A phenylalanine in a target loop stood out at this site, surrounded by side chains from both antibody chains. The target was an iron-binding zinc finger CDGSH type domain-containing protein, and the binder an antibody Fv.

Target sequence: MEYSEAEKPPTIQIVAEGPYFVTGGIELEDTERGKGASFEHYALCRCGHSQNKPFCDGKHKQANFADPGVF

Starting binder: VH: EVQLVQSGAEVKKPGDSLKISCKGSGYNFTYSDIGWVRQKPGKGLEWMGIIAAGGSGARYSPSSLGQVSISVDKSISTAYLQWSSLKASDTAMYYCARYVFIPSGNDYSYVLEYWGQGTLVTVSS VL: QSVLTQPPSVSAAPGQKVTISCSGSNSDLEDYFFSWYQQLPETAPKLLIYEDSKRPSGIPDRFSGSKSGTSATLGITGLQTGDEADYYCGTFDLILEEFVFGTGTKVTVL

Predicted complex (target, then binder):
């Protein structure tokens, strides 16, 4: 399995019934510390039930989170 | 091609300081996390911690917290693992590894796809 | 910290099948994907299986993975002498943001 760091522009993808997927190295900053943990790719909670906010921990599945994420 | 190249083997005495390195290439180093994994002689893999190469923080396993320091020098794409005072129990092989994000439908995971070759640290009196 | 327990060793003759279990008791593990790592003698670990059952490019299909609940299983069919290695399961704990390895299984080809 092989990855390229710069295959496409940074994006935030709204995933149906799931989190936001953030790709392309968007810096995530909290207001308390300035800069927190900064993966190249990460997932943010949309369902509100994560035990590790702001990150997704899979709890959207247990919550039966039902939102298609269309706008 | 993603590569992680680690510094060479070390032979040390208890009480010595040591800083070993892991240089990344073939990807944007500052947009990824680097983890450190140790393997004591005859034992399994033990996760030690992780550092956001583009961020300001390191996270440590409970057994590593307060025992080692993880840092990066972004200008040379290099992560470090550092001891201020080695113990004989620090004798181990040390690997760096890069995390890879794996999306799957509405789920995801991280895996350790890219590994350095390892740095053997021997601490003996 | 979660513990992923594996059998210490398994063995079989060339051409046979072995399976390796990886079990955890933390119910949050039901939500996580597992990966498997092969460590050949005196080498760095290599990713063997990801997303419970998928193979990276270059990994032959005689390596397989599955998951049920909080337990994962690695299968090796057509066992070869080159498969003698230590095998580790692993998962990223999405709550603690820590990687967890299994205890490791030594595969011996008889």
């Amino acid at each position: 399995m092989e990855y390229s760091e710069a295959e496409k522009p940074p994006t935030i993808q709204i995933v149906a019934e799931g989190p936001y997927f953030v790709t392309g190295g968007i810096e995530l900053e909290d207001t308390e510390r300035g800069k927190g943990a900064s993966f190249e790719h990460y997932a943010l909670c949309r369902c509100g039930h994560s035990q590790n906010k702001p990150f997704c921990d899979g709890k959207h599945k247990q919550a039966n989170f039902a939102d298609p994420g269309v706008f | 091609e993603v590569q992680l190249v680690q510094s060479g083997a070390e032979v040390k005495k208890p009480g010595d300081s040591l800083k070993i390195s892991c240089k990344g290439s073939g990807y944007n180093f500052t947009y990824s996390d680097i983890g450190w994994v140790r393997q004591k002689p005859g034992k399994g893999l033990e996760w030690m911690g992780i550092i956001a190469a583009g961020g300001s923080g390191a996270r440590y396993s409970p057994s590593s917290l307060g025992q080692v320091s993880i840092s990066v020098d972004k200008s040379i794409s290099t992560a470090y693992l550092q001891w201020s005072s080695l113990k004989a129990s620090d004798t181990a092989m040390y690997y760096c590894a890069r995390y890879v994000f794996i999306p799957s439908g509405n789920d995801y995971s991280y895996v350790l796809e890219y590994w350095g070759q390892g740095t053997l640290v021997t601490v003996s009196s | 910290q979660s513990v992923l327990t594996q059998p210490p060793s398994v063995s079989a003759a060339p051409g046979q099948k072995v399976t390796i279990s990886c079990s955890g008791s933390n119910s949050d593990l039901e939500d996580y994907f597992f990966s498997w790592y092969q460590q050949l003698p005196e080498t760095a670990p290599k990713l063997l299986i990801y997303e419970d059952s998928k193979r990276p490019s270059g990994i032959p299909d005689r390596f397989s993975g599955s998951k049920s609940g909080t337990s994962a299983t690695l299968g090796i069919t057509g066992l070869q002498t080159g498969d003698e290695a230590d095998y580790y399961c692993g998962t990223f704990d999405l709550i603690l943001e820590e990687f967890v390895f299994g205890t490791g299984t030594k595969v011996t080809v008889l």

Structures were modelled, and each gain, loss or tie in binding was computed, not measured. H: and L: mark the binder's heavy and light chains, numbered sequentially along each. Unprefixed residues, such as that phenylalanine, Phe39, are the target's.

## Design 1

H:N28K replaced an asparagine grazing Glu5, and H:D107W an aspartate salt-bridged to Lys61. Predicted binding was greatly diminished in this mutant. No reliable complex emerged; trading a charge partner for a bulky ring may have contributed.

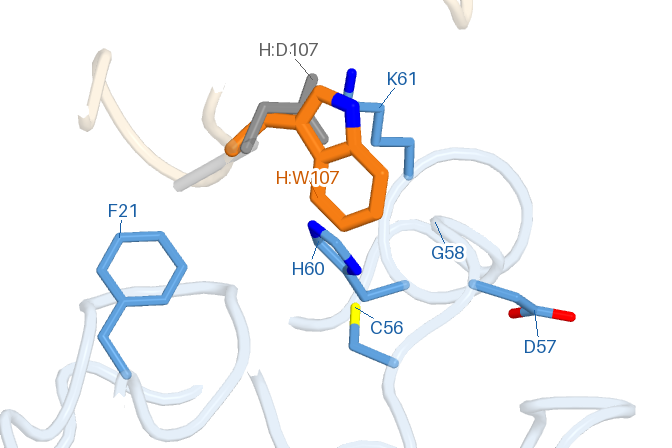
H:D107W near Lys61 and His60, with the old side chain gray, the new one orange and target residues blue. Throughout, dashed lines are the polar contacts of just the one model drawn; only those that persist from model to model count as bonds in the text.

## Design 2

H:P103K changed a CDR-H3 proline resting on Phe21, and H:Y114F a tyrosine brushing Met1 and Glu2. With both in place, the binder was expected to bind far worse. Its placement was uncertain, but flexible, charged lysine seemed a poor substitute for proline against an aromatic ring.

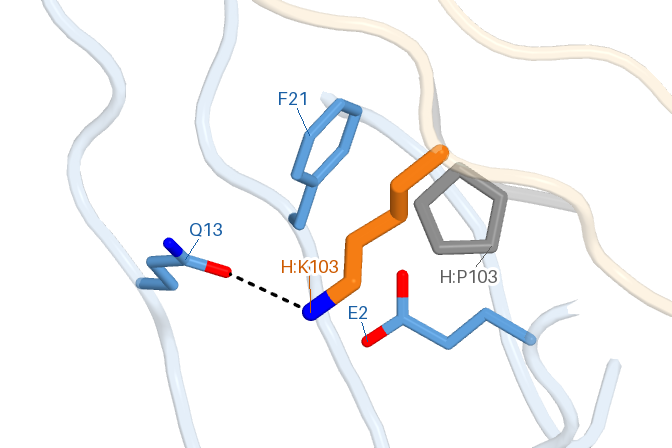
H:P103K with Phe21, Gln13 and Glu2.

## Design 3

H:N28D and H:I102V altered residues near Glu5 and against Met1 and Tyr3, respectively. H:Y110R replaced a ring that lay on Phe39 and hydrogen-bonded to the His41 backbone. Together they rendered the binder much less potent in the prediction. No dependable structure resulted, though losing that ring was a plausible cause.

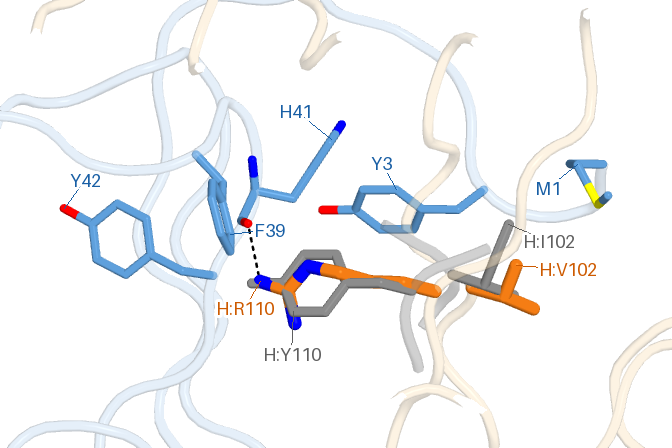
H:Y110R and H:I102V with Phe39, His41, Met1 and Tyr3.

## Design 4

H:Y108M replaced a tyrosine against Phe21, Ala43 and Cys56 that also bonded to the Cys56 backbone. H:S56Y changed a serine skimming Gly36, and L:I95L an isoleucine on Gln51 and Asp57. The modelled binder ended up binding far worse. Methionine lost Ala43 and the hydrogen bond, perhaps filling the space less well than a ring. H:Tyr56 made only glancing contact, L:Leu95 exchanged Asp57 for Asn52, and contacts with Tyr3 and Glu5 disappeared.

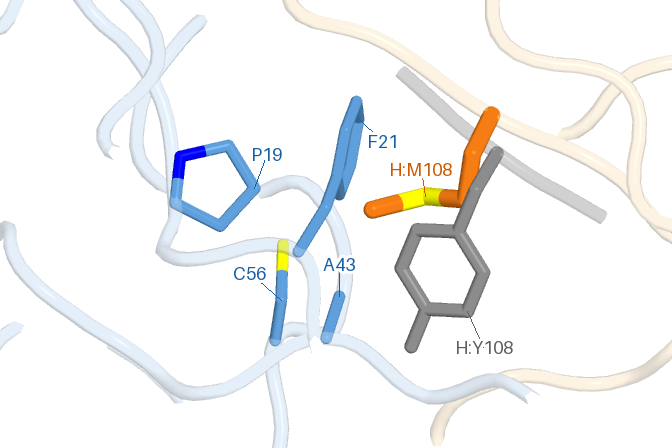
H:Y108M with Phe21, Ala43 and Cys56.

## Design 5

H:G55R and H:G57N added side chains at two CDR-H2 glycines without stable target contact. The pair was a predicted improvement and became the running best. H:Arg55 formed salt bridges with Glu27 and Glu40, while H:Asn57 hydrogen-bonded to the Ala37 backbone. Together they probably recruited an unused acidic, polar surface.

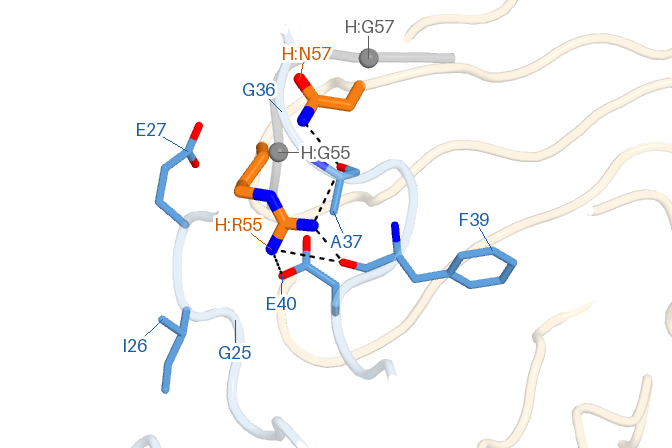
H:G55R and H:G57N with Glu27, Ala37 and Glu40, the old binder overlaid on the new pose.

## Design 6

L:D31L replaced a CDR-L1 aspartate that touched Gly58, Lys61 and Gln62, salt-bridged Lys59 and hydrogen-bonded to Gln62. It made computed binding stronger and was carried forward. Leucine gave up those side-chain bonds but lay against Lys59, Lys61 and Gln62, keeping the backbone bond to Lys61. Their long carbon stems may suit a nonpolar neighbor. Packing on Tyr3 also increased elsewhere.

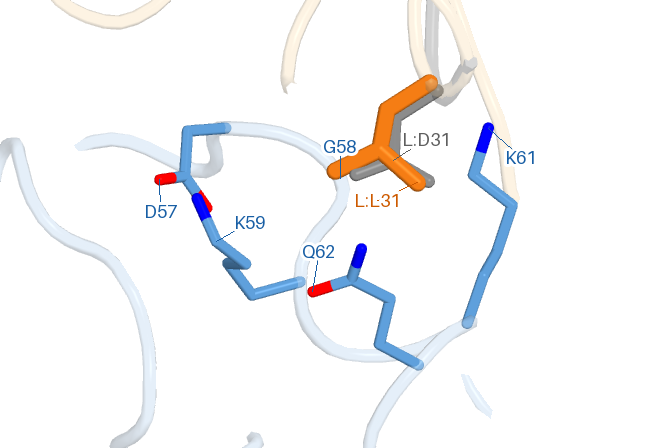
L:D31L with Lys59, Lys61 and Gln62.

## Design 7

H:D33W replaced an aspartate against Phe39 and Glu40 that bonded to the Glu40 backbone. H:N106H changed an asparagine bonded to Glu17 and His60. This mutant's predicted binding was sharply diminished. No trustworthy complex formed; tryptophan may have crowded the Phe39 loop.

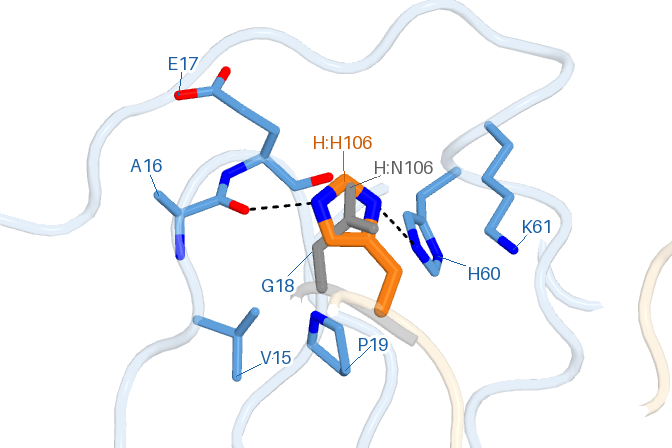
H:N106H with Ala16, Glu17 and His60.

## Design 8

H:Y108F removed the hydroxyl bonded to the Cys56 backbone, L:F92I replaced a ring on Phe39, and H:A58T changed an alanine grazing Ser38. With these in place, the binder was expected to bind better, and it became the running best. H:Phe108 still covered Phe21, Ala43 and Cys56, suggesting that the hydroxyl was dispensable. L:Ile92 and H:Thr58 retained their predecessors' partners, so the contacts did not explain the gain.

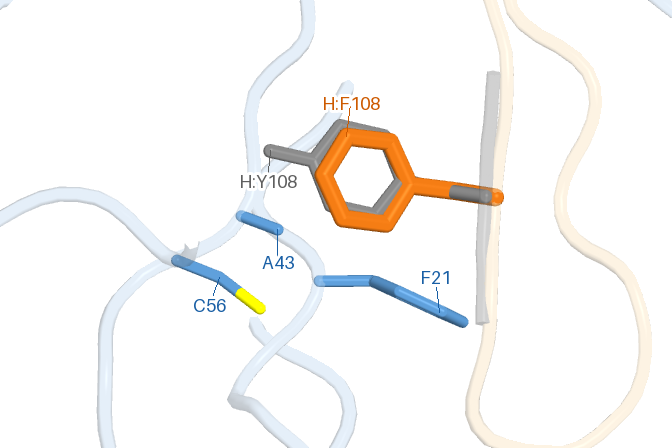
H:Y108F with Phe21, Ala43 and Cys56.

## Design 9

H:Y110N changed the tyrosine spanning Phe39 and His41, and L:L31Y the leucine against Lys59, Lys61 and Gln62. They left the modelled binder less potent than the running best. H:Asn110 still touched Phe39 but lost the His41 bond, probably being too short. L:Tyr31 exchanged Lys59 for Gly58 and bonded to Gln62. Either could have been responsible.

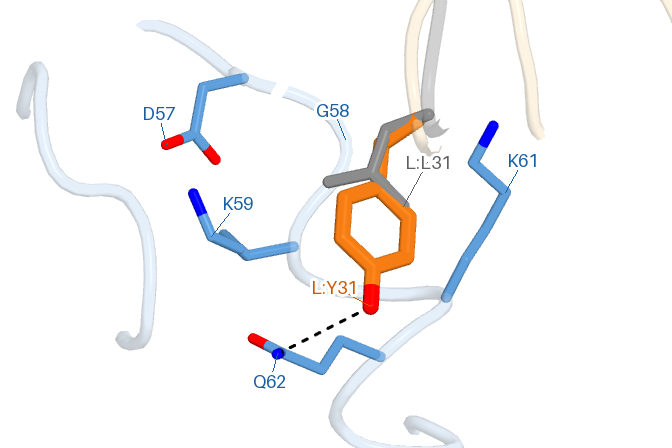
L:L31Y with Gly58, Lys59, Lys61 and Gln62.

## Design 10

H:Y31F removed a hydroxyl bonded to the Ala6 and Lys8 backbones. H:R55N replaced the arginine paired with Glu27, and L:L94S a leucine on Asp57, backbone-bonded to Asn52. The binder ended up binding far worse in the model. It shifted position, H:Phe31 and L:Ser94 made only faint contact, and H:Asn55 bonded to the Ser38 backbone instead. Several anchors had apparently gone at once.

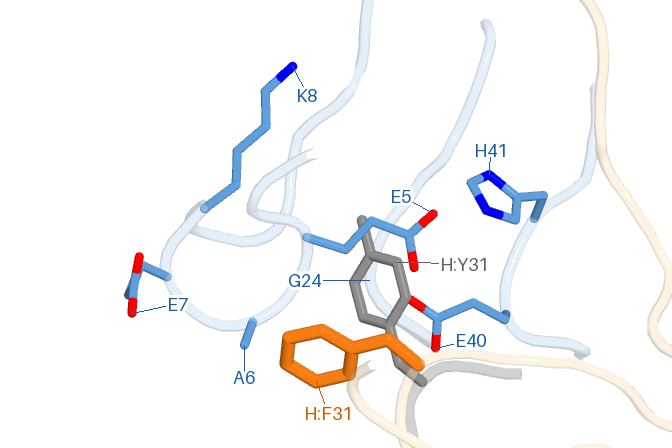
H:Y31F with Ala6, Glu7, Lys8 and His41.

## Design 11

H:I50V and H:Y99L trimmed two residues on Phe39, while H:N106H again replaced the asparagine at Glu17 and His60. Predictions showed essentially no change, and the running best stayed. Both smaller residues still reached Phe39. Histidine kept the His60 bond and bonded to the Ala16 backbone in place of Glu17's. Its tolerance here pointed to H:D33W as the likelier problem in Design 7.

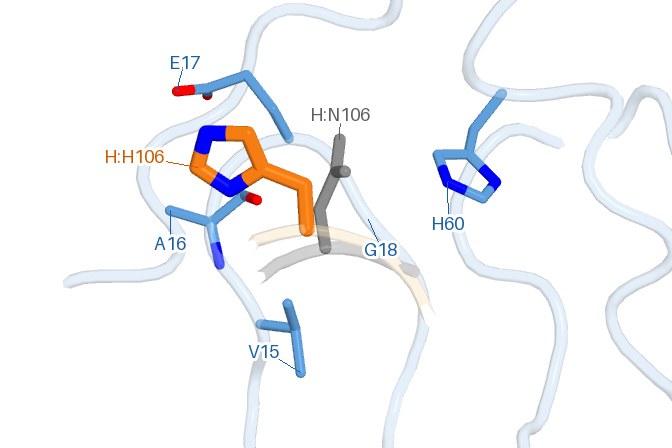
H:N106H with Ala16, Glu17 and His60.

## Design 12

H:D33V alone replaced the aspartate that bonded to the Glu40 backbone despite sitting near that residue's negative charge. It made predicted binding far weaker. Valine kept only Phe39, the binder shifted, and H:Asn28 lost Glu7. The hydrogen bond evidently outweighed any repulsion, perhaps by holding the binder in register.

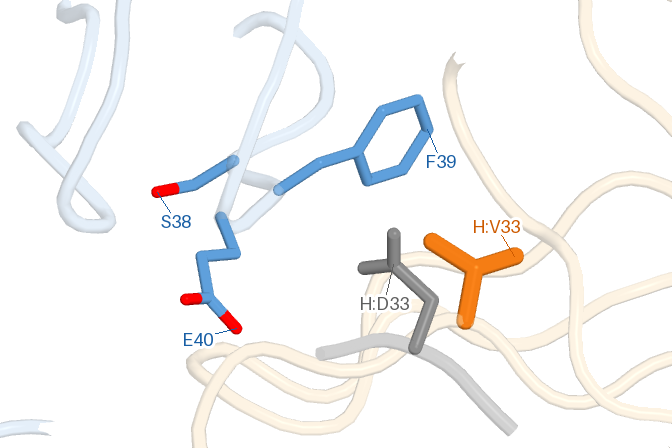
H:D33V with Ser38, Phe39 and Glu40.

## Design 13

H:P103G removed the proline on Phe21, and L:L94I reshaped the leucine at Asn52 and Asp57. The mutant's computed binding was greatly diminished. Isoleucine preserved leucine's contacts, whereas glycine scarcely reached Phe21. As in Design 2, losing proline's packing and rigidity was the likelier cause.

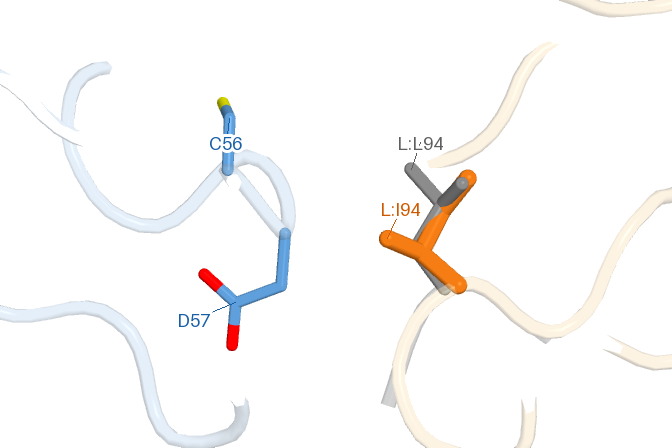
L:L94I with Cys56 and Asp57.

## Design 14

H:E113D shortened a glutamate bonded to Tyr3, and L:I95T changed the isoleucine at Gln51, Asn52 and Asp57. With both in place, the binder was expected to bind about the same, and neither was kept. Aspartate retained Tyr3 and touched Met1 but approached the like charge of Glu5. Threonine kept Gln51 and bonded to Asp57 instead of Asn52. Gains and losses perhaps cancelled.

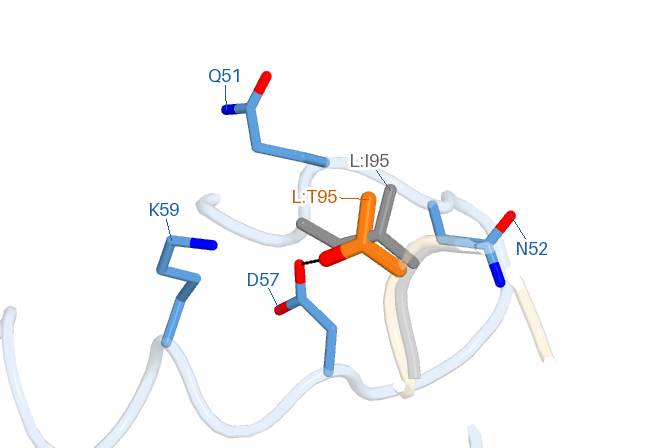
L:I95T with Gln51, Asn52 and Asp57.

## Design 15

H:R98P replaced the arginine salt-bridged to Glu5, while H:Y110S and L:I92L altered two neighbors of Phe39. They rendered the modelled binder far less potent than the running best. The binder moved, and none of the new residues held a lasting contact. Serine probably left a gap beside Phe39, and proline may have distorted the base of CDR-H3.

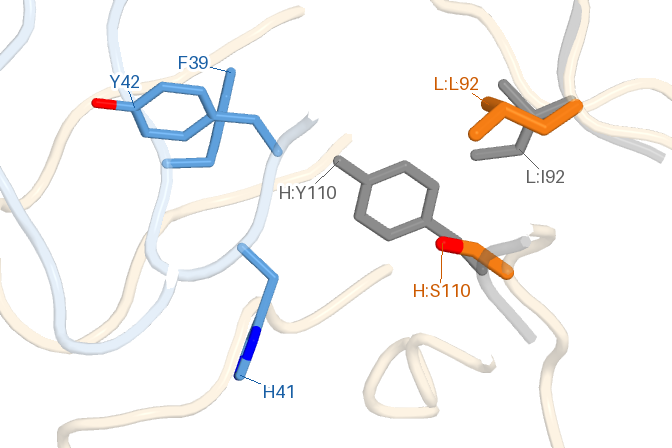
H:Y110S and L:I92L with Phe39, His41 and Tyr42.

## Design 16

H:N57V replaced the asparagine bonded to the Ala37 backbone, H:I102V shortened the isoleucine on Tyr3, and L:E30R reversed a charge grazing Gln62. The binder ended up with worse predicted binding. H:Val57 could not make that bond, H:Val102 lost Tyr3, and L:Arg30 remained peripheral. The Glu27 salt bridge also vanished, so several losses probably added up.

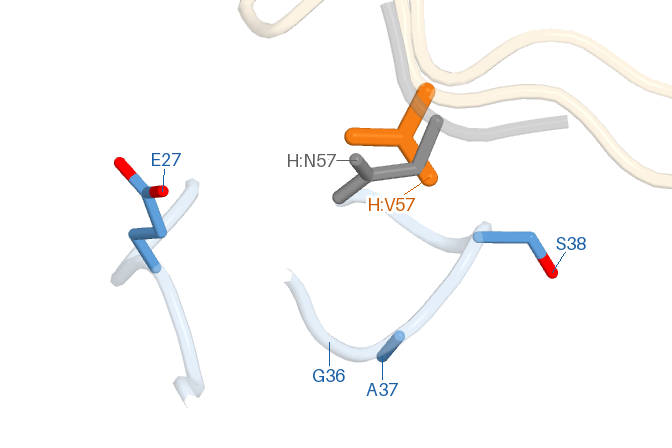
H:N57V with Gly36, Ala37 and Ser38.

## The resulting binder

Design 8 was the best overall, combining H:G55R, H:G57N, H:A58T, H:Y108F, L:D31L and L:F92I. It had a confidently modelled interface and was predicted to bind far better than the start.

Final sequence: VH: EVQLVQSGAEVKKPGDSLKISCKGSGYNFTYSDIGWVRQKPGKGLEWMGIIAAGRSNTRYSPSSLGQVSISVDKSISTAYLQWSSLKASDTAMYYCARYVFIPSGNDFSYVLEYWGQGTLVTVSS VL: QSVLTQPPSVSAAPGQKVTISCSGSNSDLELYFFSWYQQLPETAPKLLIYEDSKRPSGIPDRFSGSKSGTSATLGITGLQTGDEADYYCGTIDLILEEFVFGTGTKVTVL

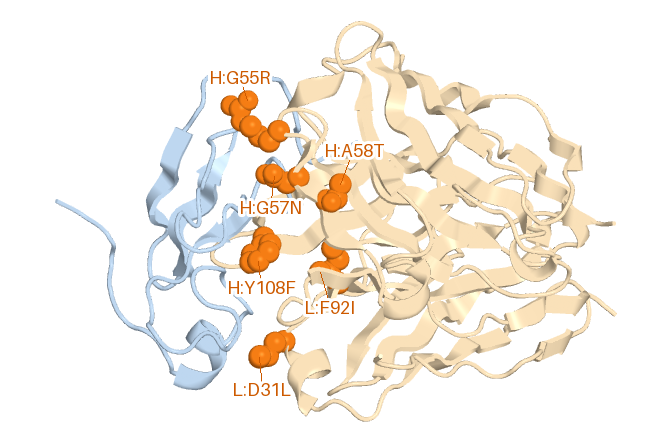
The final complex, with the target pale blue, the binder pale orange and changed side chains as orange spheres.

The predictions favored nonpolar packing around two target phenylalanines. Phe39 was enclosed by H:Tyr110, H:Ile50, H:Tyr99 and L:Ile92, with some room to trim at H:50 and H:99. Phe21 was covered by H:Phe101, H:Pro103 and an aromatic ring at H:108.

Around this core, they favored H:Asp33 at the Glu40 backbone, H:Arg55 facing Glu27, H:Asn57 by Ala37, and leucine at L:31 along Lys59 and Lys61. H:Tyr31 and the salt bridges from H:Arg98 to Glu5 and H:Asp107 to Lys61 also seemed worth keeping.

The clearest substitution to avoid was a nonpolar residue at H:33. Every design replacing H:Pro103 or H:Tyr110 also had weaker predicted binding, although those substitutions were never tested alone.